# Shaping a minibinder against an AsnC family regulator

A protein surface that mixes small nonpolar side chains with charged ones poses a double problem. A binder must cover the nonpolar parts closely while leaving each nearby charge either a partner or access to water. Our target, an AsnC family transcriptional regulator from Actinomycetes, offers such a site, with alanine, valine and proline set among arginines and aspartates.

Target sequence: MPSSPDPVRPYASLDDTDRAILAELTMDGRLPNNALAERVGVAPSTCLARTRALRGCGAIRGFHAEVDPAAMGLPLQALISVRLSAHDRAVVDAFRARSVRLPGVVAVFHVAGADDYVLHVRAASADALRDFALDHLAVDPAVQHTQTSLIFEQVRGLG

Starting binder, 87 residues: SRKEQNKKLAKYIKKYIKSLEAALENPEEPLEIVRELLKAERGYLKFIKKQAGDDEELKKAVEEAQEKLRELEERLREKEREAEERQ

Predicted complex (target, then binder):
């Protein structure tokens, strides 16, 4: 979603029921509303209204399948750190807009430190990953430096 | 070489502007999202034009993309006006 909530204490109005709904849906996004309502201890109509409100305010950003990249033919994953050659708003905005649409990009992180962005990329092979970097990053004069770290394993945290 | 990279960049610029047109024509894309994409591309093309130096092929590709972008911005404004009239 393109808009951000007000930076002064977002979601301060969420109560314990709202947080319980979020916790349950984090574990199982396909949990039916009646089952969700039972688990959080409210009427189904209340649960439905609260869940819709949580989506409307942006607390729930969406629902997506968690897919094994190998099933999509993209078994190789990498993090590519990117340093931009210029930091004016136009260059930064353009890089963000482009990178989210590049083939194989799973996520784009705007980071602090020496680099500006980290791209999480999936690819069919090491050659495809190299071609991604050459075709989309090395050609771009806005990109000063990149560093690729292959991901050997990704484990979802429970925290 | 920079000359070979600029040839690739010119091709990329043409391809990306087509993807922006597709986004504008996609009814599932919110118009506000498309507006931000076009705004970002406008700034990027200005940056690349300054970086092109004496590369006339890249400058031409950028100028063609800028012309197409202006067309897309006009079409976006028409779609936004139509959406407001329906409300």
């Amino acid at each position: 979603m393109p808009s951000s909530p007000d930076p002064v204490r977002p979601y301060a109005s969420l109560d314990d029921t709202d947080r319980a709904i979020l916790a349950e849906l984090t574990m199982d996004g396909r949990l039916p509303n009646n089952a969700l309502a039972e688990r959080v201890g409210v009427a189904p109509s209340t649960c439905l209204a609260r869940t819709r409100a949580l989506r409307g305010c942006g607390a729930i950003r969406g629902f997506h399948a968690e897919v094994d990249p190998a099933a999509m033919g993209l078994p190789l994953q990498a993090l590519i750190s990117v340093r931009l050659s210029a930091h004016d708003r136009a260059v930064v905005d353009a890089f963000r807009a482009r990178s989210v649409r590049l083939p194989g990009v799973v996520a784009v992180f705007h980071v602090a430190g020496a680099d500006d962005y980290v791209l999480h990329v999936r690819a069919a092979s090491a050659d495809a990953l190299r071609d991604f970097a050459l075709d989309h990053l090395a050609v771009d004069p806005a990109v000063q430096h990149t560093q690729t770290s292959l991901i050997f394993e990704q484990v979802r945290g429970l925290g | 070489s920079r000359k070979e990279q600029n040839k690739k960049l010119a091709k990329y610029i043409k391809k990306y502007i087509k993807s922006l047109e597709a986004a504008l024509e996609n009814p599932e894309e919110p118009l506000e999202i498309v507006r931000e994409l076009l705004k970002a591309e406008r700034g990027y093309l200005k940056f690349i034009k300054k970086q092109a130096g004496d590369d006339e092929e890249l400058k031409k590709a950028v100028e063609e993309a800028q012309e197409k972008l202006r067309e897309l911005e006009e079409r976006l404004r028409e779609k936004e006006r139509e959406a407001e009239e329906r409300q």

All structures and binding outcomes here are computed predictions, and none comes from an assay.

The binder meets the site mainly through its first two helices. Helix 1 lies against the target's Arg98, Val139 and Pro141, while helix 2 reaches from Arg101 past Ala94 to Val91 and the loop from Asp140 to Ala142. Each mutant is built from, and compared with, the current lead, meaning the best design so far.

## Leu37 to Ser

Leu37, on binder helix 2, rests against the target's Arg101. Predicted affinity improves greatly with serine, and the mutant becomes the current lead.

Ser37 hydrogen-bonds to Arg101. The binder's Tyr16 and Leu20 now also lie against that arginine, and its Tyr12 reaches the target's Val139. The small hydroxyl side chain probably suits the charged group better than leucine does, while letting helix 1 settle closer.

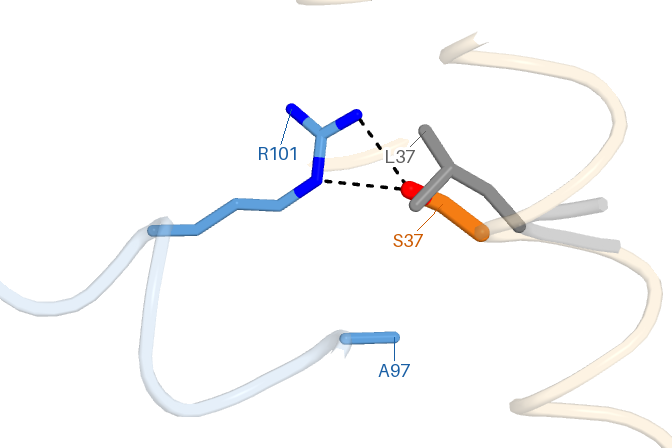
Leu37 to Ser beside Ala97 and Arg101, with the old side chain gray, the new one orange and target residues blue. Each close-up shows one of several predicted models, with close polar atoms joined by dashes; the text counts only contacts that most of the models share.

## Ser37 to Asp, Ala40 to Val and Glu41 to Met

Along binder helix 2, Ser37 bonds to the target's Arg101, Ala40 touches Asp93, and Glu41 forms a salt bridge with Arg98. Modelled engagement of the target wanes sharply, so the current lead stays.

No reliable bound arrangement emerges. Methionine cannot keep the salt bridge and valine may crowd the surface, but the three effects cannot be separated.

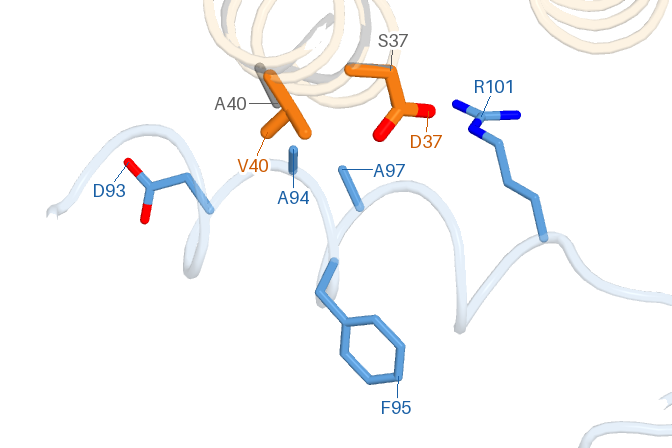
Ala40 to Val and Ser37 to Asp, laid onto the earlier pose near the target's Asp93, Ala94, Ala97 and Arg101.

## Glu41 to Trp and Phe47 to Lys

The binder's Glu41 pairs with the target's Arg98, and Phe47, further along helix 2, covers Val91 and Ala142. The modelled interface after these swaps is plausibly less stable, and neither is kept.

Trp41 lies against Ala94 and Arg98 and bonds to the Ala94 backbone. Lys47 still touches Val91 and pairs with Asp88. The target's Arg101 gains a bond from the binder's Ser19 but loses Ser37 and Tyr16, while the binder's Tyr44 leaves Arg98. The new contacts apparently fail to repay those given up.

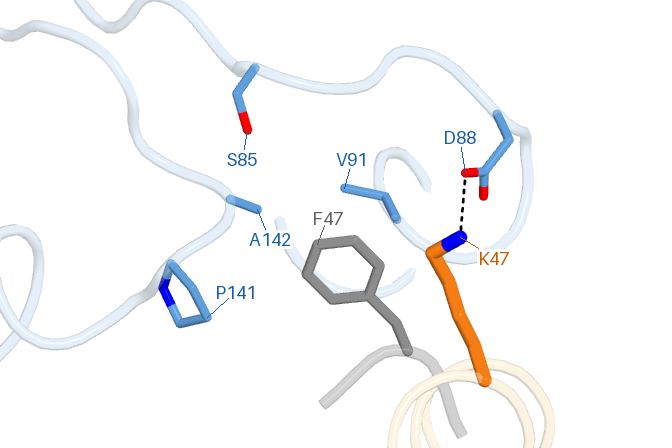
Phe47 to Lys near the target's Asp88, Val91, Pro141 and Ala142.

## Tyr16 to Gln and Tyr44 to Lys

Tyr16, on binder helix 1, lies against the target's Arg98 and Arg101. Tyr44, on helix 2, covers Ala94, Arg98 and Asp140 and hydrogen-bonds to the last. If both swaps are made, the target is expected to find the binder a far looser partner. The current lead stands.

The mutant has no convincing docked position. Flexible polar chains are probably poor substitutes for two broad rings, though either swap could be responsible.

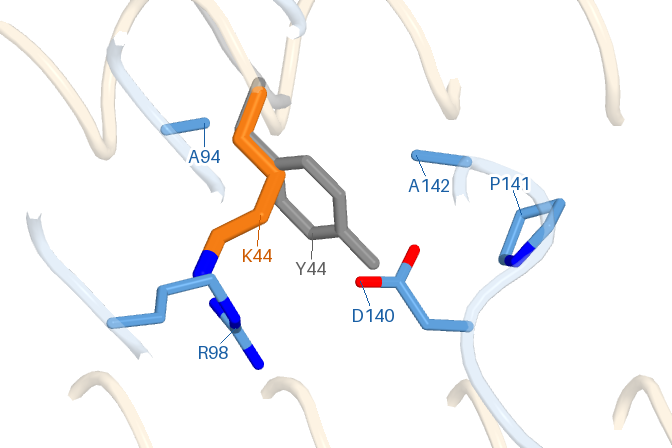
Tyr44 to Lys, laid onto the earlier pose near the target's Ala94, Arg98 and Asp140.

## Gln5 to Arg, Tyr12 to Glu and Lys39 to Arg

On binder helix 1, Gln5 grazes the target's Ala138, while Tyr12 bonds to Arg98 and touches His136 and Val139. Lys39, on helix 2, has no lasting partner. With these swaps in place, the target is predicted to be engaged better than by the current lead, and all three carry forward.

Arg5 lies against Val139, and Glu12 hydrogen-bonds to His136. Arg39 forms a salt bridge with Asp93, although it also approaches the target's like-charged Arg89. Together these contacts seem to outweigh the lost ring, but no single swap can take the credit.

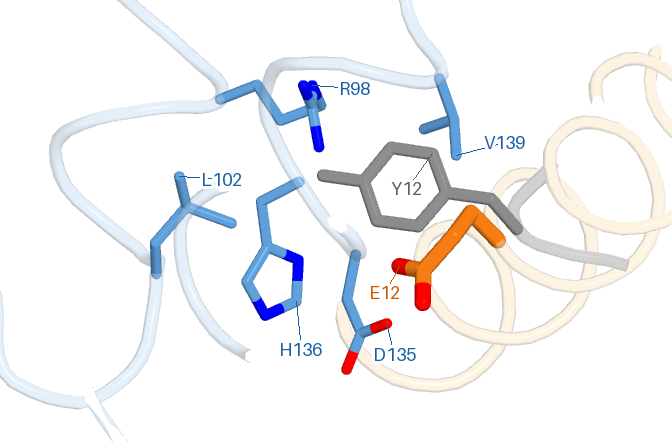
Tyr12 to Glu near the target's Arg98, His136 and Val139.

## Gly43 to Ala, Tyr44 to Lys and Ile48 to Tyr

On binder helix 2, Gly43 skims the target's Ala90, Tyr44 holds Ala94 and Asp140, and Ile48 touches Pro141. What follows from changing all three is severe impairment of predicted binding, so the swaps are dropped.

No dependable pose is found. Both mutants carrying Lys44 behave this way, suggesting that a possible charge pair with Asp140 cannot replace the tyrosine. Neither tests that swap alone, however, and the added bulk at 43 and 48 may also matter.

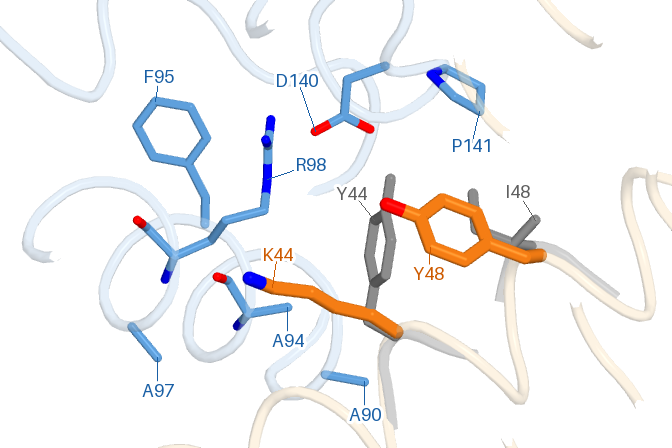
Tyr44 to Lys and Ile48 to Tyr, laid onto the earlier pose near the target's Ala94, Asp140 and Pro141.

## Phe47 to Ala

The binder's Phe47 spans the target's Val91, Pro141 and Ala142. Predicted affinity is badly compromised by alanine, and phenylalanine stays.

Ala47 only brushes Val91. This single swap shows the value of the ring, which most likely shields a nonpolar patch too wide for a methyl group.

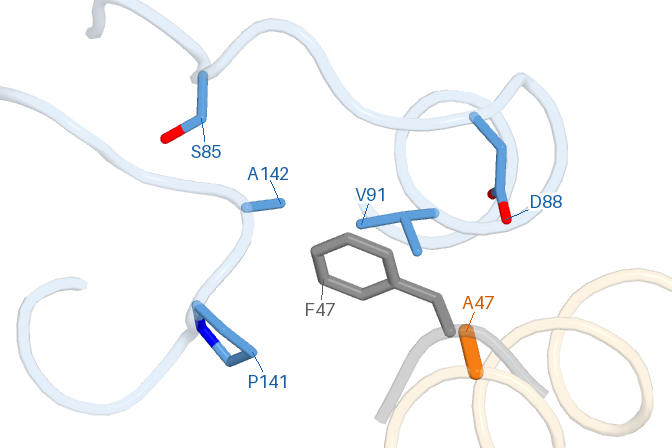
Phe47 to Ala near the target's Val91, Pro141 and Ala142.

## Tyr16 to Asp and Leu20 to Arg

One turn apart on binder helix 1, Tyr16 and Leu20 both touch the target's Arg101, and Tyr16 also meets Arg98. Computed engagement falls steeply in this mutant, which is set aside.

Its position on the target is uncertain. Aspartate might attract arginine, but it lacks the ring's surface, and Arg20 would bring positive charge toward Arg101. Either could contribute.

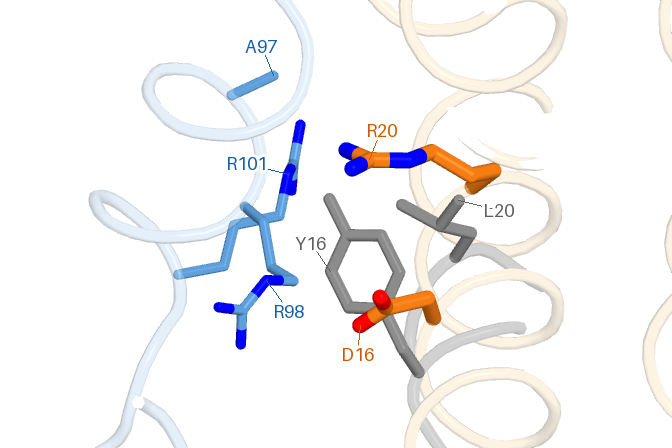
Tyr16 to Asp and Leu20 to Arg near the target's Ala97, Arg98 and Arg101.

## Tyr16 to Arg

Here the binder's Tyr16, against the target's Arg98 and Arg101, is changed alone. The modelled interface is plausibly much less stable, and the tyrosine is retained.

Arg16 still touches Arg98, placing like charges together, but neither it nor the binder's Leu20 contacts Arg101. Repulsion may add to the cost of removing a neutral ring that fits against both arginines.

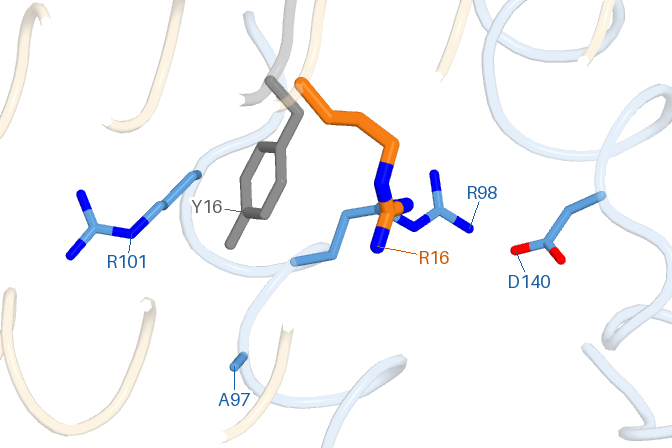
Tyr16 to Arg near the target's Arg98 and Arg101.

## Tyr16 to Trp and Arg39 to Asn

The binder's Tyr16 leans on the target's Arg98 and Arg101, while its Arg39 pairs with Asp93. Given these swaps, the target is expected to find a much looser partner, so the current lead remains.

Trp16 keeps both arginine contacts and adds the target's Leu102. However, the binder's Leu20 leaves Arg101, and Asn39 finds no stable partner. The larger ring may disturb the fit, or the lost salt bridge may be the greater cost.

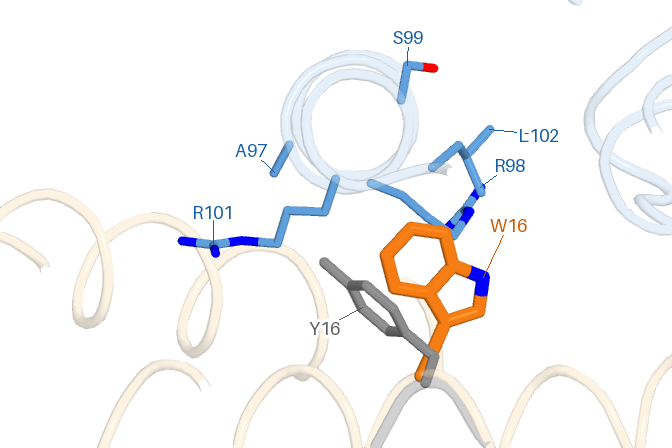
Tyr16 to Trp near the target's Arg98, Arg101 and Leu102.

## Ala40 to Ile

Ala40, on binder helix 2, sits against the target's Asp93. With isoleucine in place, predicted engagement is far worse than for the current lead, and alanine stays.

Ile40 touches Asp93, Ala94 and Ala97, yet on helix 1, Glu12 loses the target's His136 and Leu20 loses Arg101. The branched side chain probably acts as a wedge, gaining local contact while displacing the rest of the binder. This also fits the earlier mutant containing Val40.

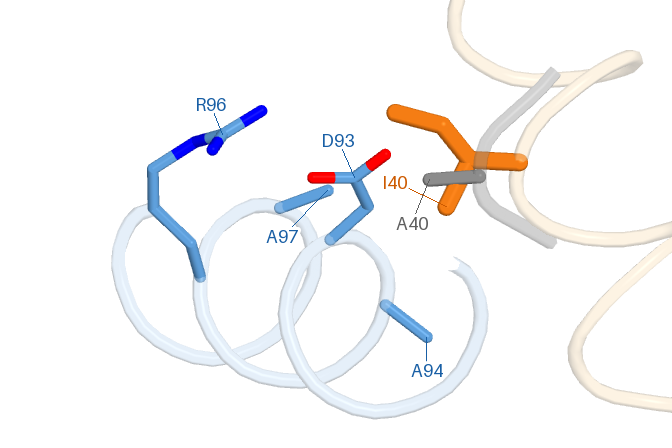
Ala40 to Ile near the target's Asp93, Ala94 and Ala97.

## Tyr16 to Arg, Val34 to Ile and Ser37 to Phe

All three binder positions border the target's Arg101: Tyr16 lies against it, Val34 grazes it and Ser37 bonds to it. The predicted consequence of these swaps is heavily impaired binding, and none is kept.

The binder docks differently. Arg16 meets the target's Ala126, Phe37 lies among Leu129, Arg130, Ala133 and Thr148, and Ile34 makes no consistent contact. Dismantling the group around Arg101 probably undermines the original pose, although Arg16 is already costly alone.

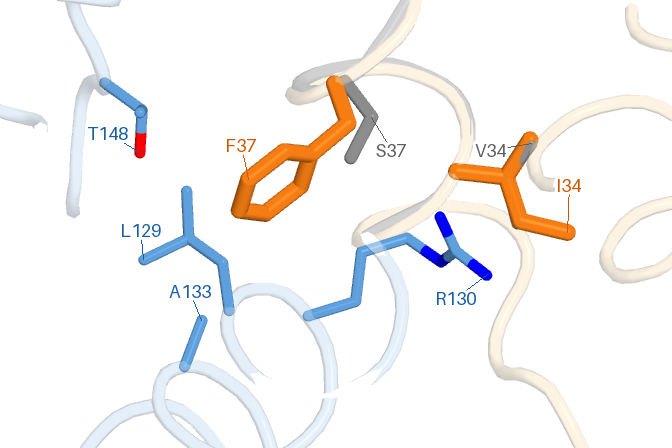
Ser37 to Phe and Val34 to Ile, with the old binder laid onto the new pose, near the target's Leu129, Arg130, Ala133 and Thr148.

## Phe47 to Trp and Gln66 to Glu

The binder's Phe47 covers the target's Val91, Pro141 and Ala142, whereas Gln66, on helix 3, has no regular contact. Predicted affinity improves, and this mutant becomes the current lead.

Trp47 keeps the same partners, and Glu66 remains clear of the target. A broader ring may cover the patch more fully, consistent with the poorer showing of the Ala47 and Lys47 mutants. An indirect contribution from Glu66 cannot be excluded.

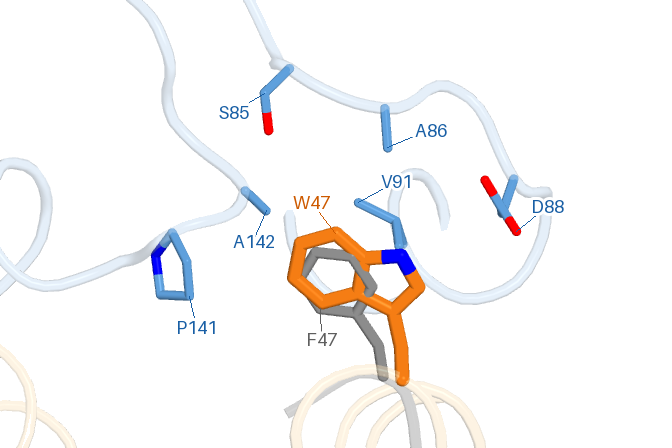
Phe47 to Trp near the target's Val91, Pro141 and Ala142.

## Leu9 to Phe and Leu20 to Ile

On binder helix 1, Leu9 touches the target's Pro141 and Leu20 touches Arg101. Modelled engagement weakens greatly, so both leucines stay.

Phe9 still meets Pro141, but Ile20 scarcely reaches Arg101, and the binder's Tyr44 no longer rests on the target's Asp140. Both swaps preserve nonpolar character, so shape is the likely difficulty, at one position or both.

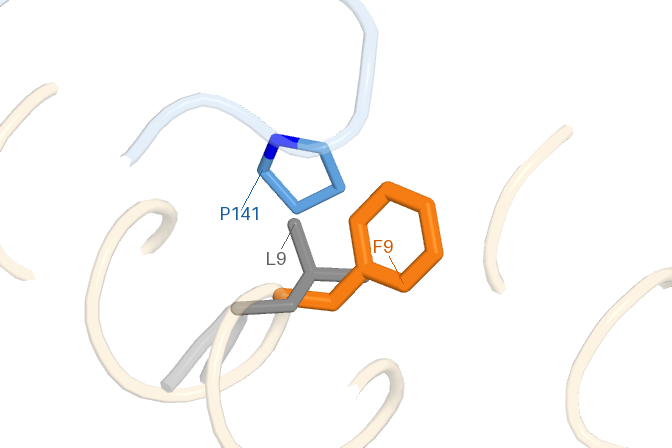
Leu9 to Phe beside the target's Pro141, with the old binder laid onto the new pose.

## Arg70 to Lys

Arg70, on binder helix 3, has no persistent target contact. The modelled interface is plausibly about as stable as before, and the current lead is unchanged.

Lys70 likewise stays off the target and preserves the charge, so there is little reason for a difference.

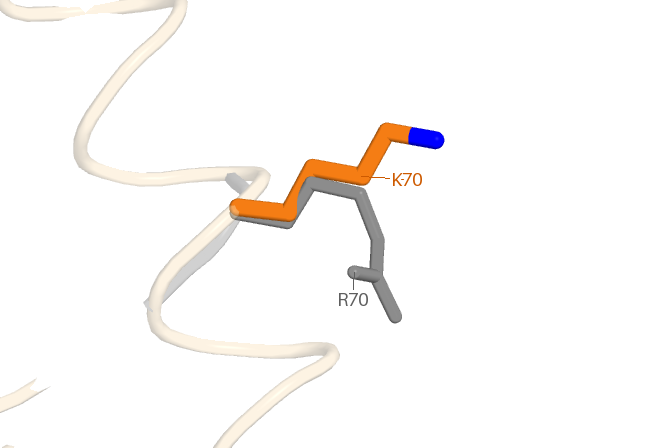
Arg70 to Lys, with no target residue close enough to draw.

## Glu4 to Lys

Glu4, near the start of binder helix 1, also lacks a steady partner. With lysine engineered in, the target is expected to find an essentially unchanged partner, and the swap is not adopted.

Lys4 makes no lasting contact either, which probably explains why even a charge reversal is tolerated.

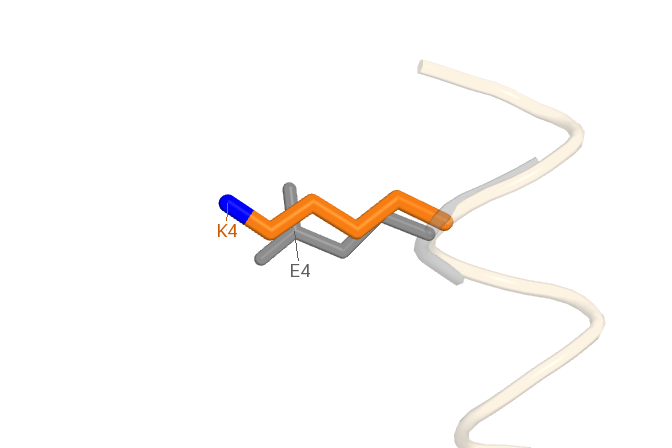
Glu4 to Lys, with no target residue close enough to draw.

## The resulting design

The best design carries Gln5 to Arg, Tyr12 to Glu, Leu37 to Ser, Lys39 to Arg, Phe47 to Trp and Gln66 to Glu. It is predicted to bind far better than the starting binder, with a confidently modelled interface.

Final sequence: SRKERNKKLAKEIKKYIKSLEAALENPEEPLEIVRESLRAERGYLKWIKKQAGDDEELKKAVEEAEEKLRELEERLREKEREAEERQ

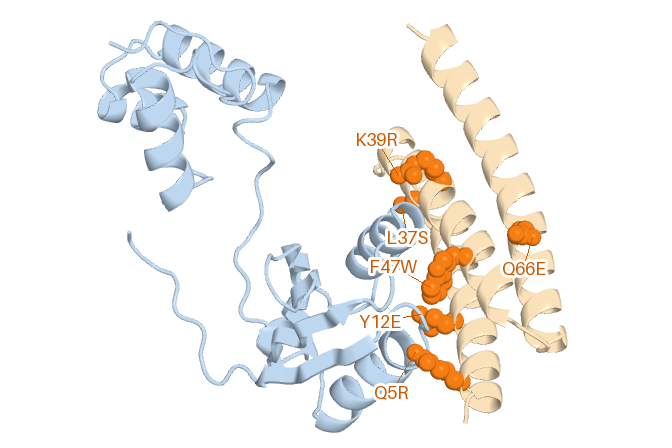
The whole final complex, with the target pale blue, the binder pale orange and side chains that differ from the start as orange spheres.

## What this target wants from a binder

Around the target's Arg101, the predictions favor a small hydrogen-bonding residue at binder position 37, leucine at 20 and tyrosine at 16, alongside a salt bridge from Glu29. In the final model, Tyr16 also covers the target's Arg98 and bonds to the Ala97 backbone.

At the target's Val91, Pro141 and Ala142, they favor a large aromatic residue at binder position 47, with Leu9 and Ile48 flanking the proline. Between these regions, binder position 40 does best small, and the favored designs keep Tyr44 bonded to the target's Asp140. The binder's Arg5 against Val139, Glu12 against His136 and Arg39 against Asp93 are supported as a set.

The predictions argue against positive charge at binder position 16, bulk at 40 and removal of the ring at 47. Mutants that replace Tyr44 or Leu20 also fare poorly, though always alongside other swaps, while the swaps tried at 4 and 70 matter little. Throughout, an added contact is a poor bargain if it loosens the binder's hold on the target's Arg101.